User: The target is an LTXXQ motif family protein from Aquaspirillaceae.

Target sequence: MHGRMMGHMHAAMDPAKVDARLDKLKSALKLSNGQQAGWQRYADFVREQAKQHREQFDKMREQTPPTRAPERMERMSEHMQLRMKSMEAMKDETRRFYDTLTDTQKTAFDQAMPQPRHGKR

Starting nanobody, numbered sequentially: QVQLQESGGGLVQAGGSLRLSCAVSGSVSSIDETGWYRQAPGKQREFVASISSGGSTEYRDSVKGRFTISRDNAKNTVYLQMNSLKPEDTAVYYCNAAEFDDFYGYPTAMYWGQGTQVTVSS

This is the structural model for those sequences.
Amino acid sequence: MHGRMMGHMHAAMDPAKVDARLDKLKSALKLSNGQQAGWQRYADFVREQAKQHREQFDKMREQTPPTRAPERMERMSEHMQLRMKSMEAMKDETRRFYDTLTDTQKTAFDQAMPQPRHGKR
Amino acid sequence: QVQLQESGGGLVQAGGSLRLSCAVSGSVSSIDETGWYRQAPGKQREFVASISSGGSTEYRDSVKGRFTISRDNAKNTVYLQMNSLKPEDTAVYYCNAAEFDDFYGYPTAMYWGQGTQVTVSS
């Protein structure tokens, strides 16, 4: 019985943040009419990934947290594998859309993306 | 770093009420979601209720209408008001807080409290 997990997407993943980021990115790109279909595919993919990540995260929170070191390492390994799989899919879809952009649009895209380097201040 | 401390558990007869508190301390401004999970002996931990930083709430179907989650921002405390308690609500209740990245929604951090026992006798 997993009733409410299916309805958790908006509150938990904060889909408004994802939608707001997509809106800001679209505005910055100033896409041509010929680019609109590619944008829609990319945006739909990002939204679907966020939904899937939330569902996976909610399932993990319904597992008893391990207290012993080997089980903690196993749990960490499982989380890393799931995240890597998600990043591979995001990488491929991002490349597909990015390759349709002009150099100016690519610069705007690069500036709008979160930087994966250091943490924050 | 975020710390969560639950309180308010106890023994109550069926039909009674309890209010759980989760005091949040540390880097509280980064928290996107706070919620309650519960775990009965021999069972998986299960979602009970959550409240987002924006105030949106979600509930497990079996507690909807009986439980209410709320937040007092001045006290950095999240409450779970539990009414019309049933023996099936007996569990250790855990507070959980989560942070998500701003663009893709990936979870970036998660925190648990130590739990508070709720026992509902028939």

Model: All structures and binding effects here are predicted by a model, and none is an experimental result.

User: Is there any binding benefit from Y104→F in the binder's CDR3?

Model: No predicted benefit, and no harm. Y104 rests against the target's hydrophobic V46, M90 and M113. Phenylalanine keeps only M90, while the pose shifts and binder Y106 gains a hydrogen bond to the backbone of target S86. The hydroxyl seems dispensable in this setting. The starting design remains the current lead.

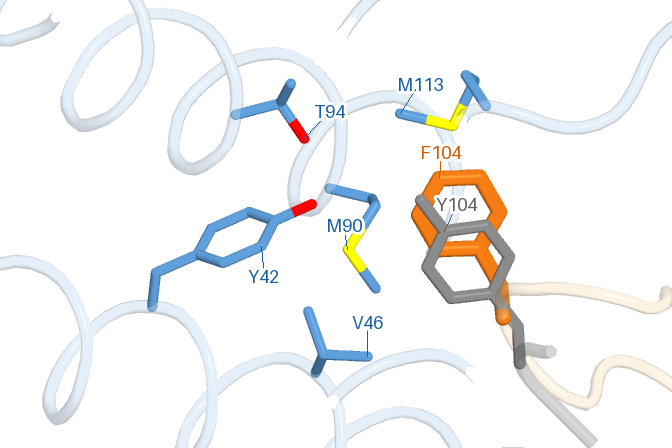
Y104→F beside target V46, M90 and M113, with the old side chain gray, the new one orange and target residues blue. Here and below, any dashes link polar atoms that lie close in one sampled model; the text follows the consensus of the predictions, so the two can differ.

User: Rank F100→R plus F103→Y, both in CDR3, against the current lead.

Model: The lead is predicted to bind far more strongly. Its F100 lies against target M13 and F57, and its F103 against R21, M113 and P114. The variant cannot be placed reliably, so its contacts are unknown. Adding charge or polarity at these largely hydrophobic spots may be costly, but the two effects cannot be separated.

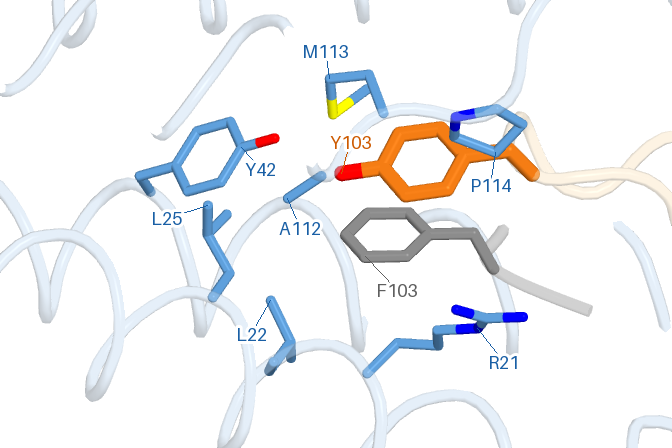
F103→Y near target R21, M113 and P114, with the variant overlaid on the earlier pose.

User: Verdict on E33→Y in CDR1 with F100→W?

Model: Strongly detrimental, by prediction. E33 forms salt bridges with target R54 and R61, which tyrosine cannot make, and tryptophan may be too bulky for the place F100 fills by M13 and F57. Both explanations are tentative, since the model finds no trustworthy pose.

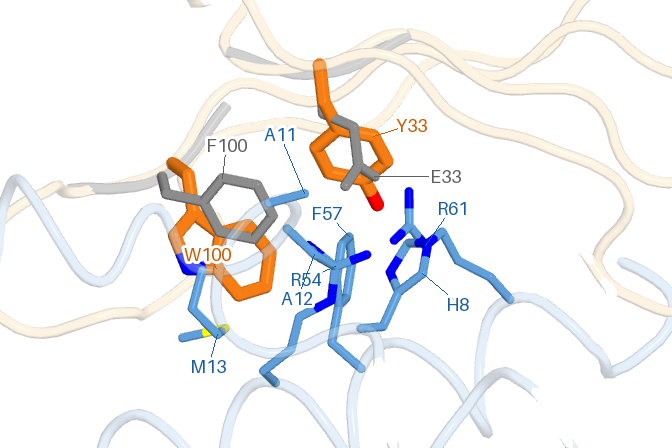
E33→Y and F100→W near target M13, R54, F57 and R61, overlaid on the earlier pose.

User: Tell me whether S52→T in CDR2 with D101→E in CDR3 affects binding.

Model: It seems to: predicted binding weakens. S52 only grazes target A11, and D101 has no stable partner. The variant's placement is uncertain, and these sparse contacts do not explain the loss.

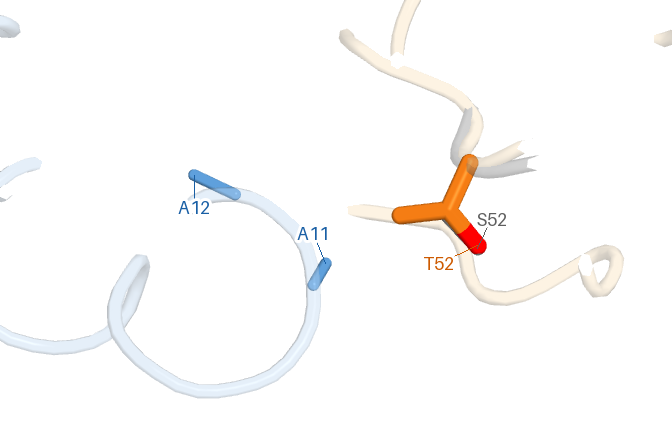
S52→T near target A11 and A12, overlaid on the earlier pose.

User: What is the expected binding outcome of Y106→L in CDR3?

Model: Probably improved binding. Tyrosine sits against target H53 and M87, whereas leucine nestles among A50, H53 and M90. As the pose shifts, binder P107 settles against H53 and hydrogen-bonds to it through its backbone. Binder F100 trades target F57 for K17, and binder Y37 and F47 lose contacts with E62. A compact hydrophobic side chain may fit these helices better than a long ring. This design becomes the current lead.

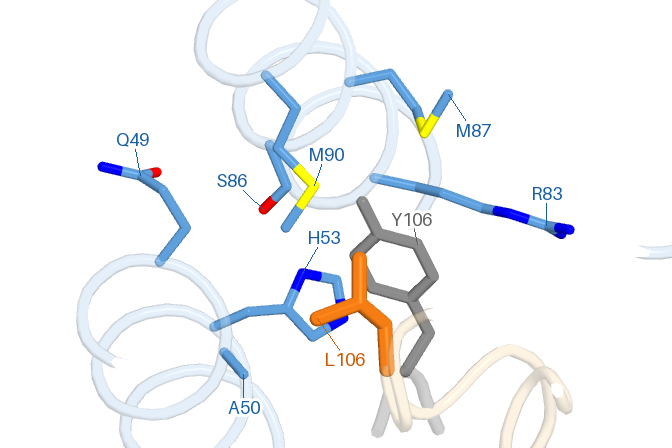
Y106→L among target A50, H53, M87 and M90.

User: Any binding benefit from F103→V with L106→S?

Model: None; the pair is a predicted liability. F103 covers target A112, M113 and P114, while valine reaches only P114. Serine hydrogen-bonds to target H53 but gives up leucine's hydrophobic contacts, and binder P107 loses its bond to H53. Reduced nonpolar coverage at either position could be responsible.

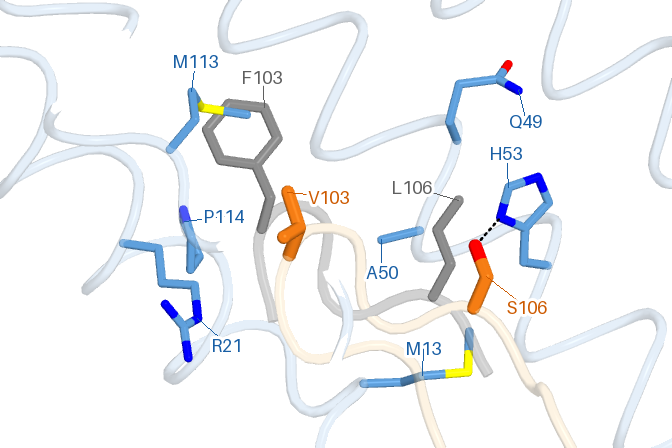
F103→V and L106→S with target A50, H53, M113 and P114.

User: Which binds more strongly, a Y104→M variant or the current lead?

Model: The lead, according to the model. Here Y104 touches target M90, and methionine reaches both M87 and M90. Binder D101 also gains a salt bridge to R83, but the shifted pose breaks the backbone hydrogen bonds from binder R45 to target E62 and from P107 to H53. Since phenylalanine is tolerated earlier, a rigid ring may hold the loop better than a flexible chain.

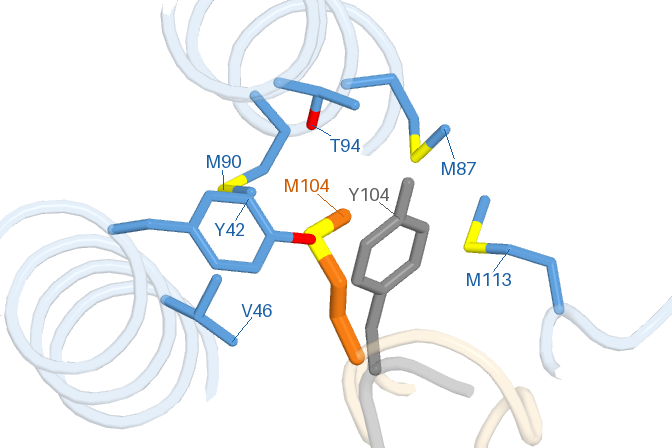
Y104→M near target V46, M87 and M90.

User: What is the verdict on D102→S with A109→M, both in CDR3?

Model: Beneficial, as modelled. Serine keeps aspartate's backbone hydrogen bond to target R21, and methionine, like alanine, just brushes F57. The gains come elsewhere as the pose shifts: binder E33 forms a salt bridge with target K17, F47 meets R4, and S52 hydrogen-bonds to D14. The local contacts do not reveal which substitution drives this. Both carry forward with L106 in the new current lead.

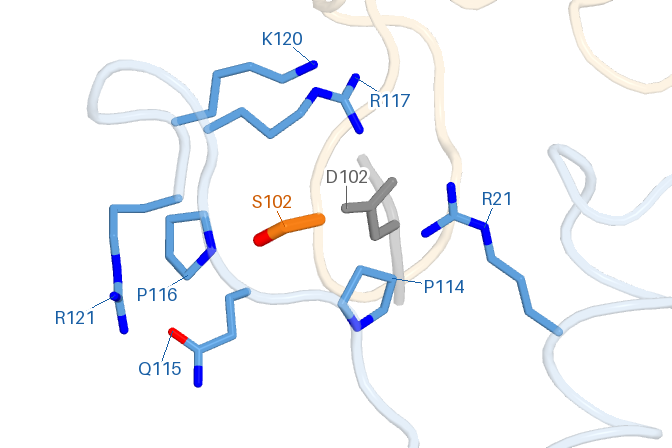
D102→S near target R21, P114 and R117.

User: Does Y104→L affect how the binder binds?

Model: It appears to: computed binding weakens. In this lead, Y104 lies against target V46 and M90 and hydrogen-bonds to T94. Leucine keeps the hydrophobic contacts but loses that bond, and binder E33 and F47 part from K17 and R4. The hydroxyl may contribute here, but the phenylalanine and methionine results suggest that the ring is the common factor.

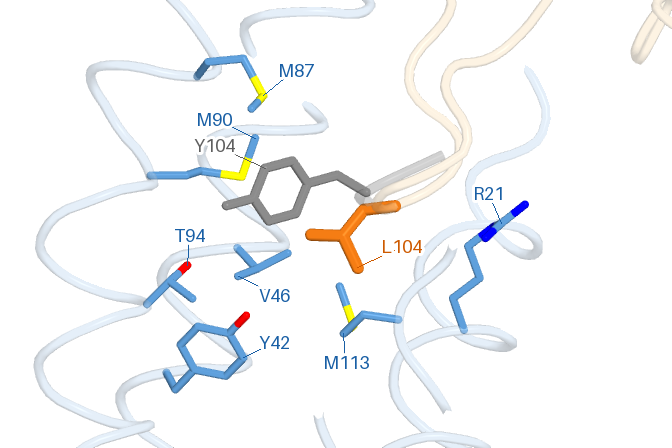
Y104→L beside target V46, M90 and T94.

User: What outcome is expected from S52→T with L106→Y?

Model: Probably much diminished binding. Threonine loses serine's hydrogen bond to target D14 and only skims A11 and D14. Tyrosine touches H53 and S86, abandoning A50 and M90. Binder D32 switches its salt bridge from R117 to K17, while E33 loses K17. The result fits the earlier preference for leucine at 106, though threonine may share the blame.

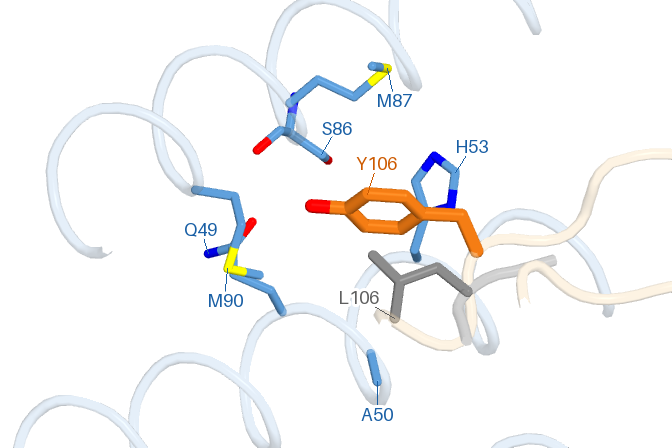
L106→Y with target A50, H53, S86 and M90.

User: Is there a binding benefit from E58→L in CDR2?

Model: None. It is predicted to be a major liability. Glutamate forms a salt bridge with target R4, whereas leucine leans against M13. The pose shifts, separating binder E33 from K17, F47 from R4 and S52 from D14. A hydrophobic residue here may draw the binder out of alignment with these charged partners.

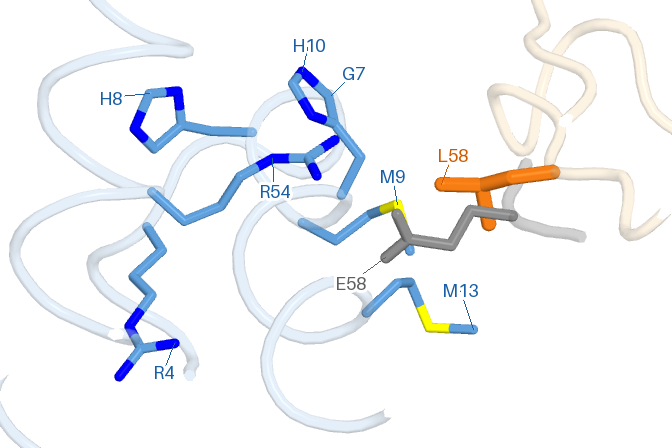
E58→L near target R4, H8 and M13.

User: Rank S52→Y plus Y104→R against the current lead.

Model: The lead looks far stronger in the prediction. Y52 replaces the hydrogen bond to target D14 with one to the backbone of A11, and presses against M13 and D14. R104 keeps M90 and bonds to the backbone of S86, but leaves V46 and T94. Binder D32 and E33 lose their salt bridges to R117 and K17. Either bulk at 52 or charge in the hydrophobic site at 104 could be the cause.

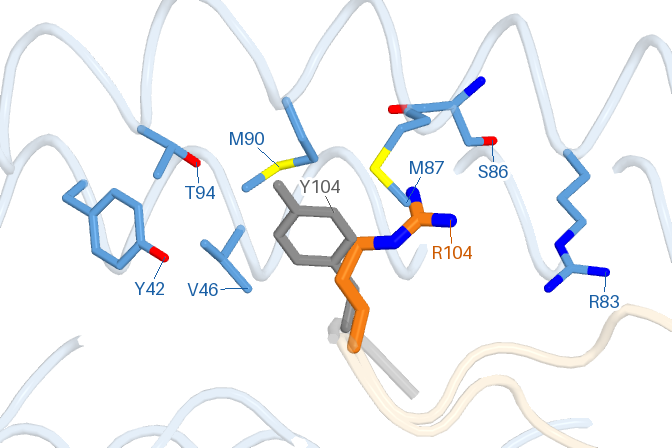
Y104→R among target V46, S86, M90 and T94.

User: Verdict on F103→Y with G105→L in CDR3?

Model: Highly detrimental in the model. Y103 extends from target M113 to P114 and P116. G105 only grazes A16 and R21, while leucine contacts M90 and makes a backbone hydrogen bond to H53. Despite these additions, the shifted pose costs binder E33 its salt bridges to K17, R54 and R61. Glycine may permit a loop shape that leucine cannot, although neither substitution is tested alone.

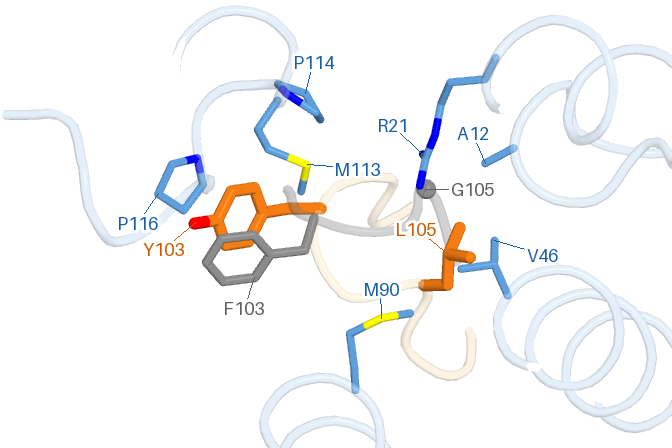
F103→Y and G105→L with target M90, M113, P114 and P116.

User: Tell me whether P107→L with M109→Y, both in CDR3, changes binding.

Model: It seems to: predicted binding falls sharply. P107 fits against target H53, R54 and F57, with its backbone bonded to H53, while M109 has only a glancing contact with F57. No dependable pose emerges for the variant. Losing proline's rigidity is a plausible cause, but the tyrosine cannot be excluded.

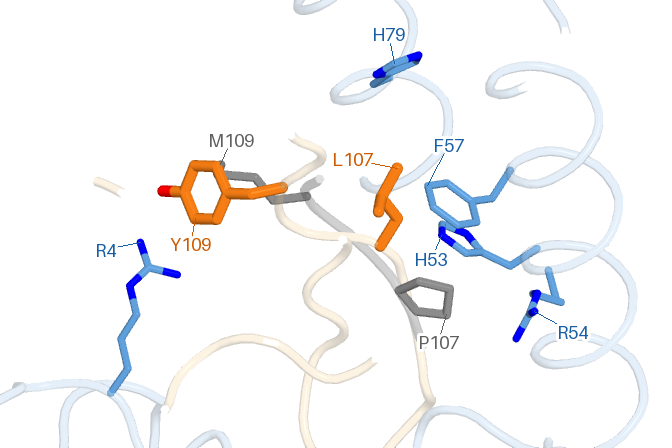
P107→L and M109→Y near target H53, R54 and F57, overlaid on the earlier pose.

User: What is the expected outcome of F100→L?

Model: Probably weaker binding. Phenylalanine now rests on target A16, and leucine moves to K17. Binder D32 loses its salt bridge to R117, and binder F47 and D61 lose hold of target R4 and G3. Together with the arginine and tryptophan designs, this suggests that phenylalanine's particular size and shape help set the pose.

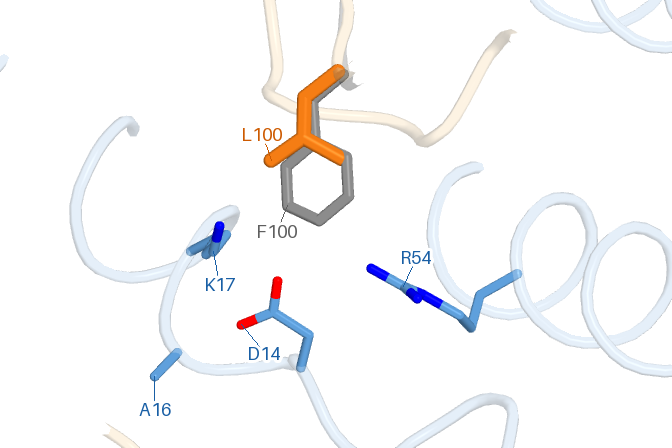
F100→L near target D14, A16 and K17.

User: Any binding benefit from T57→Q in CDR2?

Model: Neither benefit nor harm is predicted. Threonine scarcely reaches target G7, and glutamine has no steady partner. Binder F47 and E58 lose R4, and binder D61 loses G3, so these contacts seem individually expendable. The cost of E58→L therefore probably involves more than its missing salt bridge. The current lead stands.

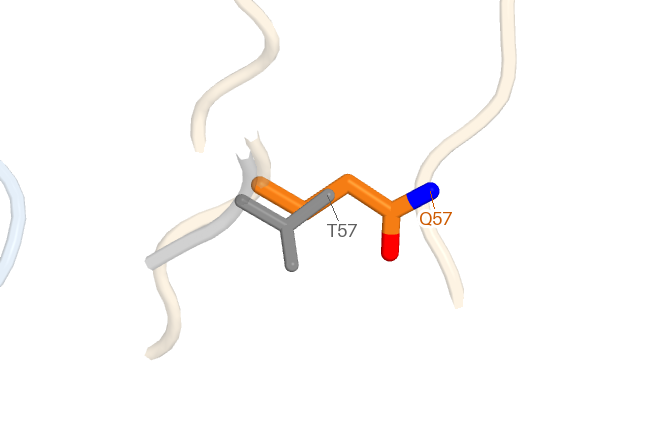
T57→Q, with no target residue close enough to draw.

User: Which design is best overall, and what does this target want from a binder?

Model: The best carries D102→S, Y106→L and A109→M. It is predicted to bind far better than the start, with moderate confidence in its interface.

Final sequence: QVQLQESGGGLVQAGGSLRLSCAVSGSVSSIDETGWYRQAPGKQREFVASISSGGSTEYRDSVKGRFTISRDNAKNTVYLQMNSLKPEDTAVYYCNAAEFDSFYGLPTMMYWGQGTQVTVSS

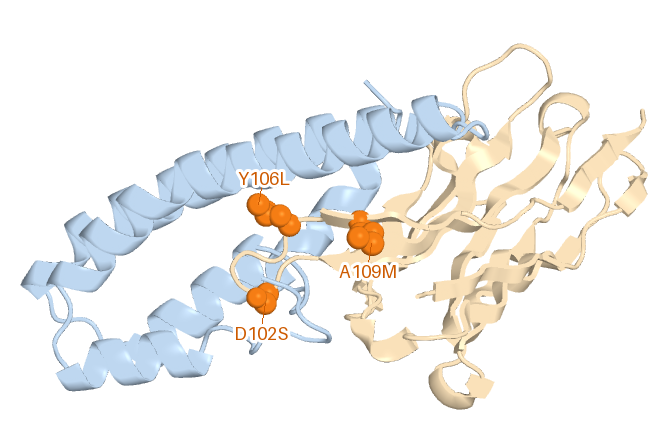
The final complex, with the target pale blue, the binder pale orange and side chains differing from the start as orange spheres.

The predictions favor a hydrophobic CDR3 fitted to the target's helices. The clearest preferences are leucine at 106 against target A50, H53 and M90, an aromatic ring at 104 by V46 and M90, and phenylalanine at 100. They also support keeping F103 by target M113, glycine at 105 and proline at 107 against H53, R54 and F57, though this evidence comes from paired substitutions. S102 and M109 are favored as a pair.

Around that core, the modelled interface uses acidic and small polar residues: binder E33 for target K17, R54 and R61, D32 for R117 and K120, E58 near R4, and S52 for D14. Binder Y37, R45, M110 and W112 meet the target stretch from F57 to P65, but their preferences are untested.

The predictions disfavor aliphatic replacements at 100 and 104 and leucine at 58, and, less certainly, charge in the hydrophobic core or added bulk at 52. Above all, they favor preserving the overall fit, because a new local contact often comes with lost salt bridges and hydrogen bonds elsewhere.